# Designing a nanobody against a bacterial MoaD/ThiS family protein

The target is a bacterial MoaD/ThiS family protein: MARVKVKTFSVIRDALGADVVEVEVESPGTVGSVLDALLLKYGTALKEKIWDPEAGEMAPFLMRLNDEIIRSKFDMDRSIQDGDQIAIIFPIGGG

The starting nanobody, numbered sequentially along its chain: QVQLQESGGGLVQAGGSLRLSCAASGNIVRNNGMGWYRQAPGKEREFVAAIALLGHTYYADSVKGRFTISRDNAKNTVYLQMNSLKPEDTAVYYCASEDGTYWGQGTQVTVSS

In silico complex, binder last:
Amino acid sequence: MARVKVKTFSVIRDALGADVVEVEVESPGTVGSVLDALLLKYGTALKEKIWDPEAGEMAPFLMRLNDEIIRSKFDMDRSIQDGDQIAIIFPIGGG
Amino acid sequence: QVQLQESGGGLVQAGGSLRLSCAASGNIVRNNGMGWYRQAPGKEREFVAAIALLGHTYYADSVKGRFTISRDNAKNTVYLQMNSLKPEDTAVYYCASEDGTYWGQGTQVTVSS
Repeated sequence: MARVKVKTFSVIRDALGADVVEVEVESPGTVGSVLDALLLKYGTALKEKIWDPEAGEMAPFLMRLNDEIIRSKFDMDRSIQDGDQIAIIFPIGGG
Repeated sequence: QVQLQESGGGLVQAGGSLRLSCAASGNIVRNNGMGWYRQAPGKEREFVAAIALLGHTYYADSVKGRFTISRDNAKNTVYLQMNSLKPEDTAVYYCASEDGTYWGQGTQVTVSS
């Protein structure tokens, strides 16, 4: 099991009702498996912010894996380790 | 209106295999985490397996190593491959979205010794 802290901002924080959440995923874990664990816990409220149902794929947004910027559409397979931190950076914009 | 339809159930001898299918209307499978649940007579409905939106899979301990959930987004269909079946696996198997919004009508699986 890997424990990952997920820091949230803006509309994501509002959807989760928390600034920081901790999730556990089976090892080996990926950024995608962490997001799936969050989706299981927070359901439709989170899904509406990070998923594009018309395209059937992740909406475009940035995240930070520890000190590295990663992208929702390209980096879901990035490995994670126990104690990693992810920040979900959701662009504030019209829409 | 039926939005999830299971198929592939039947009678099989212990040690055998079955593959269940769950066909969805619209884009239900493509846009949701999906799961399989089962209910034997006189028992509560129990979780069997799930595949999350981004593809992570979960299994009840009683089926780990024997059952495999998968999905085909192009066909809007989720599958449950059931191997090494035991009489204890006898139940009605239900397909559902992970949020509980959509449920199938169920398909009977009977495993004889």

All structures and binding effects described here are computed predictions, not measurements.

## The CDR loops and the surface around target Lys47

The first variant is R30N/N32Q. In CDR1, Arg30 hydrogen-bonds to the backbone of target Ala55 and lies against target Gly56, while Asn32 hydrogen-bonds to target Lys47. Predicted binding is reduced. The nanobody cannot be placed reliably, perhaps because these polar contacts depend on side-chain length.

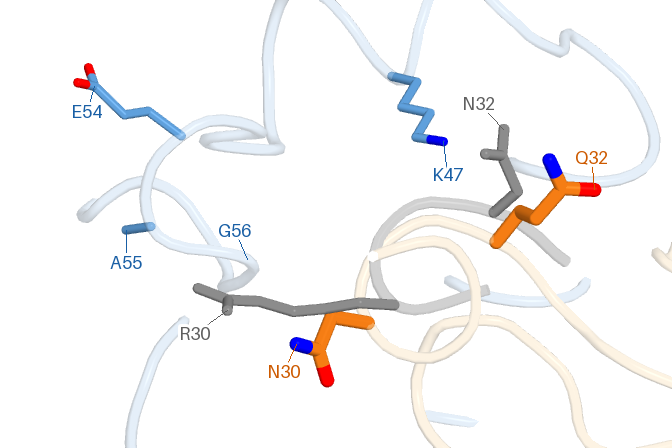
R30N/N32Q near target Lys47, Glu54, Ala55 and Gly56, with old side chains gray, new ones orange and target residues blue. Only one of the repeated predictions is pictured each time, with dashes for its possible hydrogen bonds; the text counts only contacts that most of the models share.

R30Y/L53S changes Arg30 along with Leu53 of CDR2, which rests on target Leu39, Lys47 and Trp51 and bonds to target Asp36 through its backbone. The pair is predicted to be deleterious. Again no dependable pose emerges; losing either arginine's reach or leucine's nonpolar surface could be responsible.

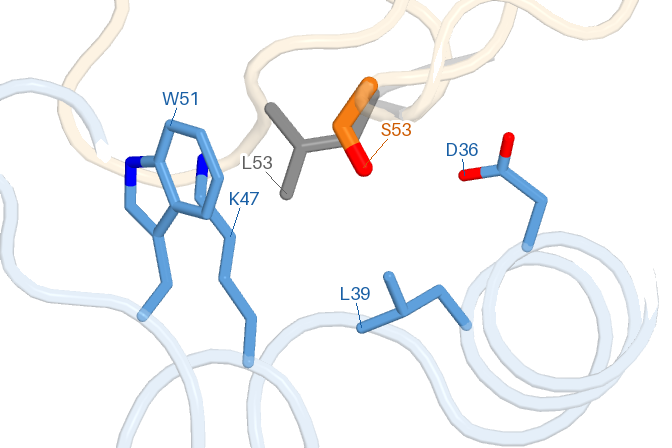
L53S overlaid on the earlier pose, with target Asp36, Leu39, Lys47 and Trp51.

T101P alters a CDR3 threonine with no lasting target contact. Predicted binding is essentially unchanged. The proline makes no steady contact either, and the starting design remains the running best.

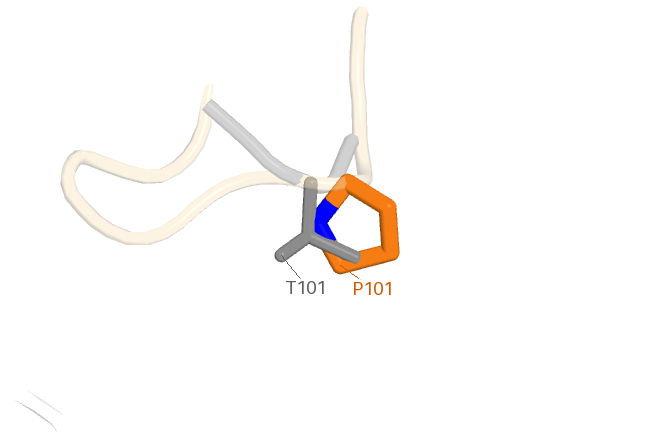
T101P, with no target residue near enough to draw.

In N31F/E98K, the CDR1 residue replaced is Asn31, which hydrogen-bonds to target Trp51 and the backbone of target Pro53, and through its own backbone to target Lys47. Glu98 in CDR3 only grazes target Leu40. This variant is expected to reduce affinity. Its pose is uncertain, but phenylalanine cannot make asparagine's side-chain hydrogen bonds, and lysine may be unwelcome near the target's own lysines.

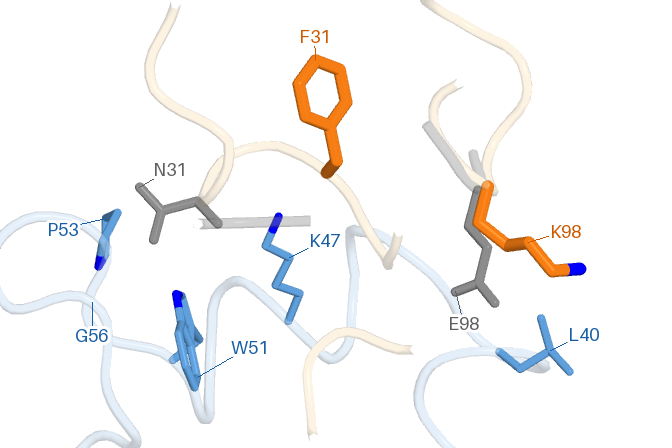
N31F/E98K overlaid on the earlier pose, with target Leu40, Lys47, Trp51 and Pro53.

## CDR2 and CDR3 along the target's Asp36 helix

G55H/D99H replaces Gly55 in CDR2, whose backbone bonds to target Asp36, and Asp99 in CDR3, which has no steady partner. Predicted binding is improved, making this the running best. His55 keeps the backbone bond and His99 settles against target Gly43. Elsewhere, binder Arg30 gains a bond to the backbone of target Pro53, and binder Leu54 loses touch with target Trp51. The added CDR3 contact may help, although either histidine could account for the gain.

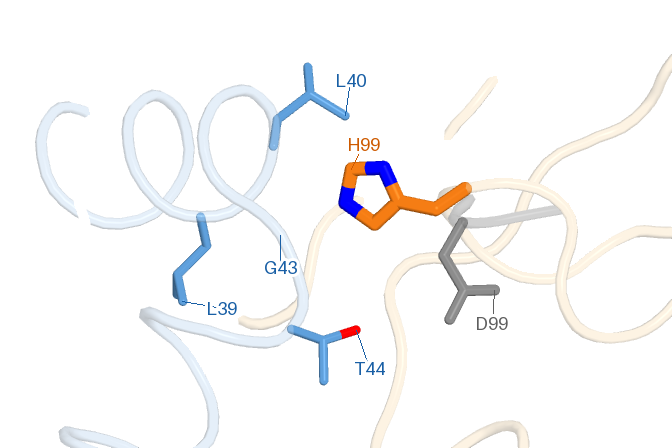
D99H beside target Leu39, Leu40, Gly43 and Thr44.

Next, Y58F/H99P removes the hydroxyl from Tyr58, a CDR2 residue lying on target Leu40, and replaces the histidine against target Gly43. The combination is expected to enhance affinity and is carried forward. Phe58 spreads over target Asp36, Ala37 and Leu40, binder Ala52 now reaches that leucine too, and Pro99 retains the Gly43 contact. Closer nonpolar packing and a stiffer CDR3 are both plausible reasons.

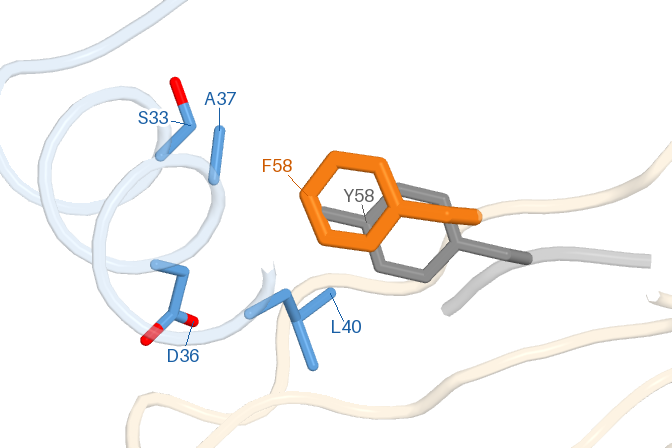
Y58F beside target Ser33, Asp36, Ala37 and Leu40.

L53M/L54D changes both leucines at the tip of CDR2. Leu53 covers target Leu39, Lys47 and Trp51, while Leu54 sits among target Gly32, Asp36, Met58 and Met76. Predicted binding is sharply reduced. No reliable pose is found. An aspartate in a largely nonpolar pocket, next to target Asp36, is the likelier culprit, though the methionine is not tested alone.

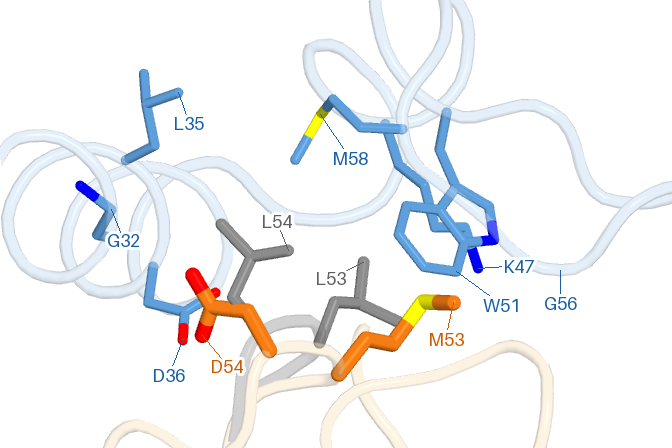
L53M/L54D overlaid on the earlier pose, with target Gly32, Leu35, Asp36, Lys47, Trp51 and Met58.

I28F/A52G pairs a mutation at Ile28, a CDR1 residue with no steady target contact, with one at Ala52, which touches target Asp36 and Leu40. It is predicted to be beneficial and becomes the running best. Phe28 has no steady partner either, and Gly52 only brushes the helix, so the contacts do not explain the gain.

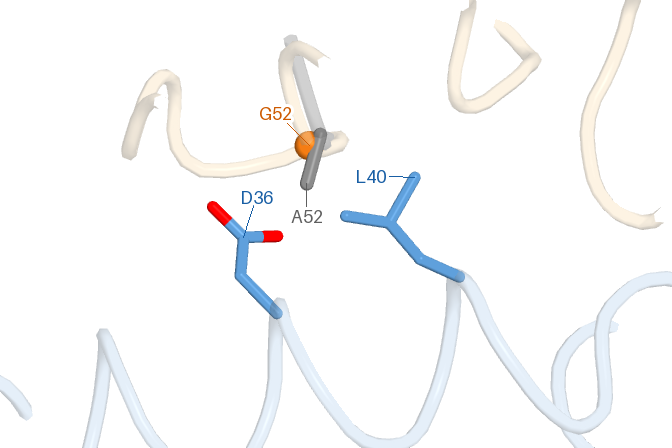
A52G near target Asp36 and Leu40.

P99D restores the starting aspartate where the binder's proline now lies along target Lys41, Tyr42 and Gly43. Predicted binding falls steeply. Asp99 hydrogen-bonds to target Thr44 but gives up that packing, and binder Leu54 loses target Met76. This single mutation shows that position 99 matters in the predictions, probably because proline both fits the end of the helix and restrains the loop.

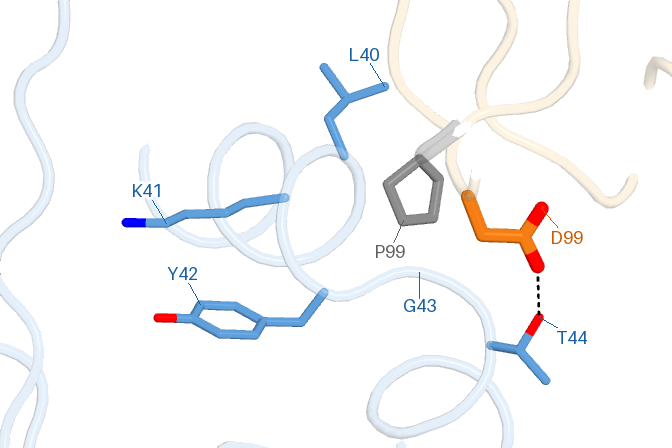
P99D beside target Leu40, Lys41, Tyr42, Gly43 and Thr44.

## The pocket at target Met58 and the adjoining CDR1 contacts

L54F/E98W enlarges Leu54, in its pocket by target Gly32, Asp36, Met58 and Met76, and Glu98, which now rests on target Leu40. The variant is expected to reduce affinity. Phe54 additionally reaches target Leu35, Leu39 and Trp51, and Trp98 stays on Leu40. However, binder Ala50 leaves target Leu40, binder Phe58 leaves target Ala37, and binder His56 loses a hydrogen bond to target Asp36. The extra bulk may lever CDR2 away from the helix.

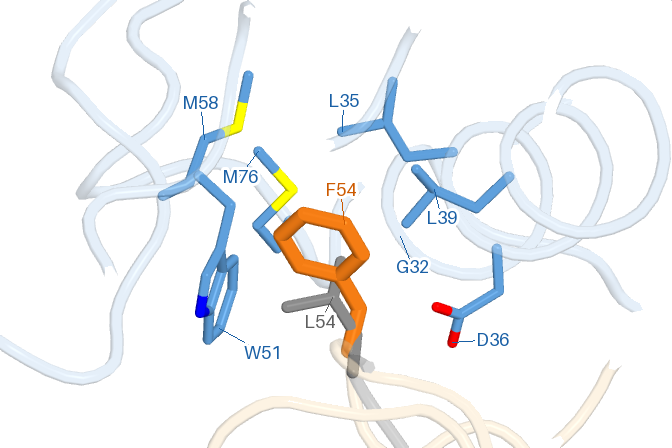
L54F among target Gly32, Leu35, Asp36, Leu39, Trp51, Met58 and Met76.

L54Y/H56A changes the same pocket leucine together with His56, which lies over target Gly32 and Ser33 and bonds to target Asp36 through both side chain and backbone. Predicted binding is reduced. Tyr54 reaches target Trp51 and bonds to the backbone of target Met58, but Ala56 lacks the side-chain bond to Asp36, and binder Leu53 slips off target Lys47. The new contacts apparently do not repay those losses.

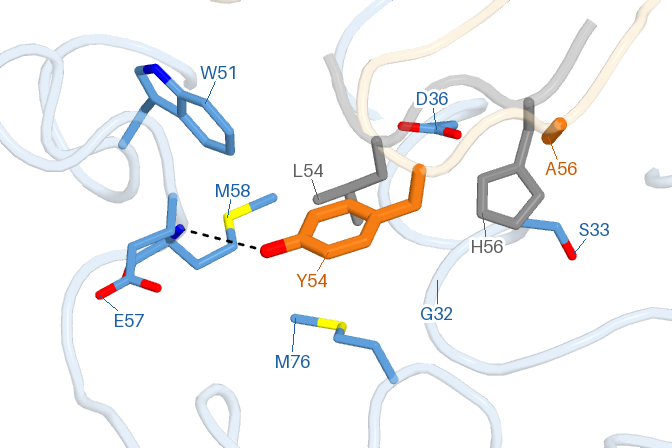
L54Y/H56A with target Gly32, Ser33, Asp36, Trp51, Met58 and Met76.

N31S/L54F combines phenylalanine in place of the pocket leucine with a shortening of Asn31, the partner of target Trp51 and Pro53. This is predicted to be strongly deleterious. Ser31 retains only the backbone bond to target Lys47, and binder Arg30 loses target Pro53 and Gly56. Phe54 gains target Leu35 but leaves Gly32. The drop exceeds that for L54F/E98W, suggesting that Asn31 helps anchor CDR1, although neither variant isolates a mutation.

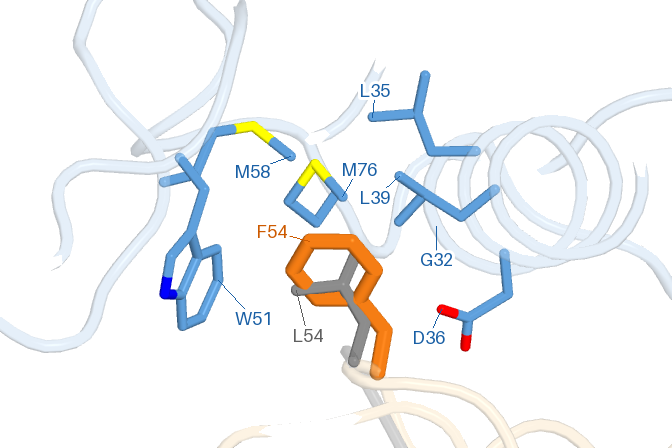
L54F with target Gly32, Leu35, Asp36, Leu39, Trp51, Met58 and Met76.

V29L lengthens a CDR1 side chain that has no persistent target contact. Predicted binding is improved, and this becomes the running best. Leu29 makes no steady contact itself, but neighboring Arg30 shifts its hydrogen bond from the backbone of target Pro53 to that of target Ala55. The benefit may come indirectly, through the shape of the loop.

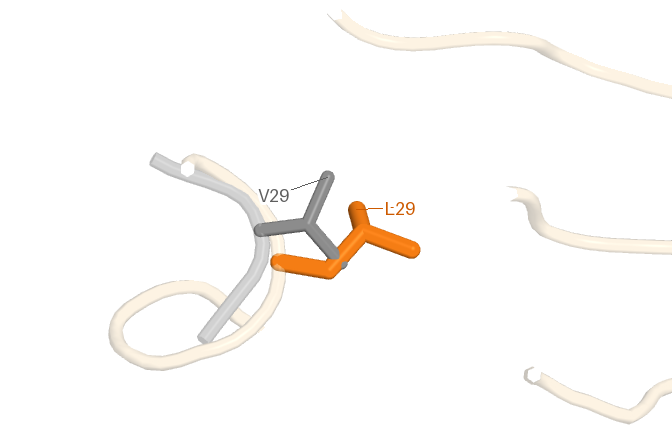
V29L, with no target residue within drawing range.

## Around target Leu40

G52L/F58P replaces Gly52, which skims target Asp36 and Leu40, and Phe58, which covers target Asp36, Ala37 and Leu40. A large loss of affinity is expected. Leu52 touches Asp36 and binder His56 gains a bond to the backbone of target Ser33, but Pro58 makes no lasting contact and binder Ala50 loses Leu40. Proline removes the aromatic cover and may distort its strand, while leucine may crowd the helix.

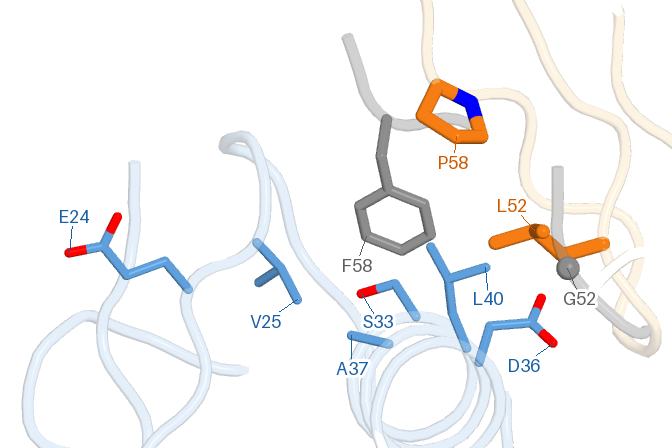
G52L/F58P with target Glu24, Val25, Ser33, Asp36, Ala37 and Leu40.

P99F puts an aromatic ring where the binder's proline meets target Lys41 and Gly43. The mutation is predicted to be deleterious. Phe99 lies on target Leu40 and Lys41, while binder Glu98 takes over Gly43 and forms a salt bridge with target Lys47. Since aspartate also fares worse here, proline's compact, rigid shape probably matters more than hydrophobicity alone.

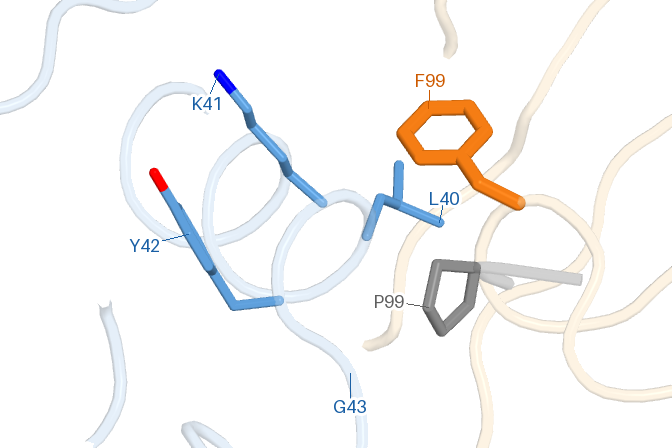
P99F beside target Leu40, Lys41, Tyr42 and Gly43.

G33D adds a side chain to Gly33 in CDR1, which only just reaches target Leu40. It is predicted to be neutral and is not kept. Asp33 rests on Leu40, while binder Glu98 leaves that leucine to hydrogen-bond with target Thr44, and binder Pro99 loses target Gly43. Gains and losses seem to cancel.

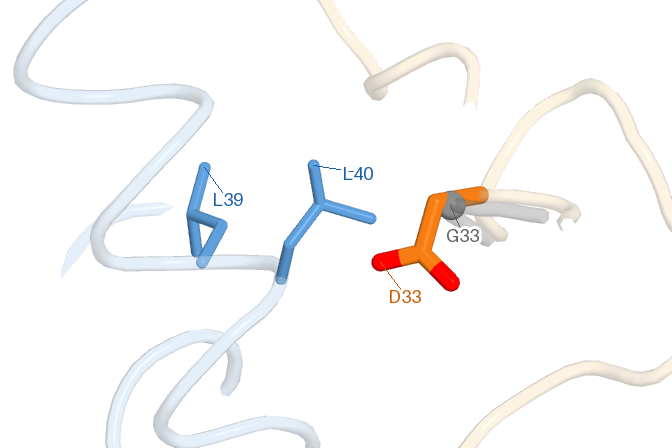
G33D next to target Leu39 and Leu40.

## What this target wants from a binder

The best design overall carries I28F/V29L/A52G/G55H/Y58F/D99P: QVQLQESGGGLVQAGGSLRLSCAASGNFLRNNGMGWYRQAPGKEREFVAAIGLLHHTFYADSVKGRFTISRDNAKNTVYLQMNSLKPEDTAVYYCASEPGTYWGQGTQVTVSS

Its predicted binding is greatly improved over the start, and its interface is modelled with confidence.

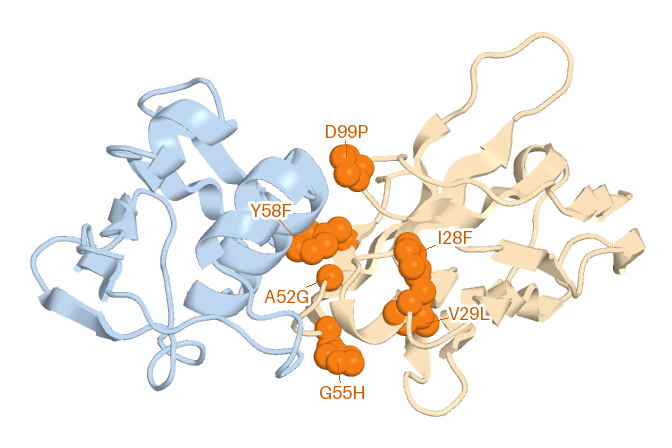
The final complex, with the target pale blue, the binder pale orange and side chains that differ from the start as orange spheres.

The predictions favor a CDR2 whose backbone, from residue 53 to 56, hydrogen-bonds to target Asp36, reinforced by the side chain of binder His56. On the binder, Leu53 and Leu54 supply moderately sized nonpolar groups against target Trp51 and Met58, and Phe58 covers target Ala37 and Leu40. Binder Ala50 and Glu98 also meet that leucine, and framework Lys64 forms a salt bridge with target Glu26.

In CDR1, they favor keeping the polar run of Arg30, Asn31 and Asn32, which engages target Lys47, Trp51 and the backbone from Pro53 to Ala55, with leucine beside it at binder position 29. In CDR3, they favor proline at 99, against target Lys41 and Gly43.

The changes to avoid in the binder are aspartate or phenylalanine at 99 and, on the less direct evidence of paired mutations, a charged or aromatic residue at 54, replacement of Arg30, Asn31 or Leu53, and bulk at 52 combined with proline at 58. A new contact is not enough for a predicted gain when existing ones are given up to make it.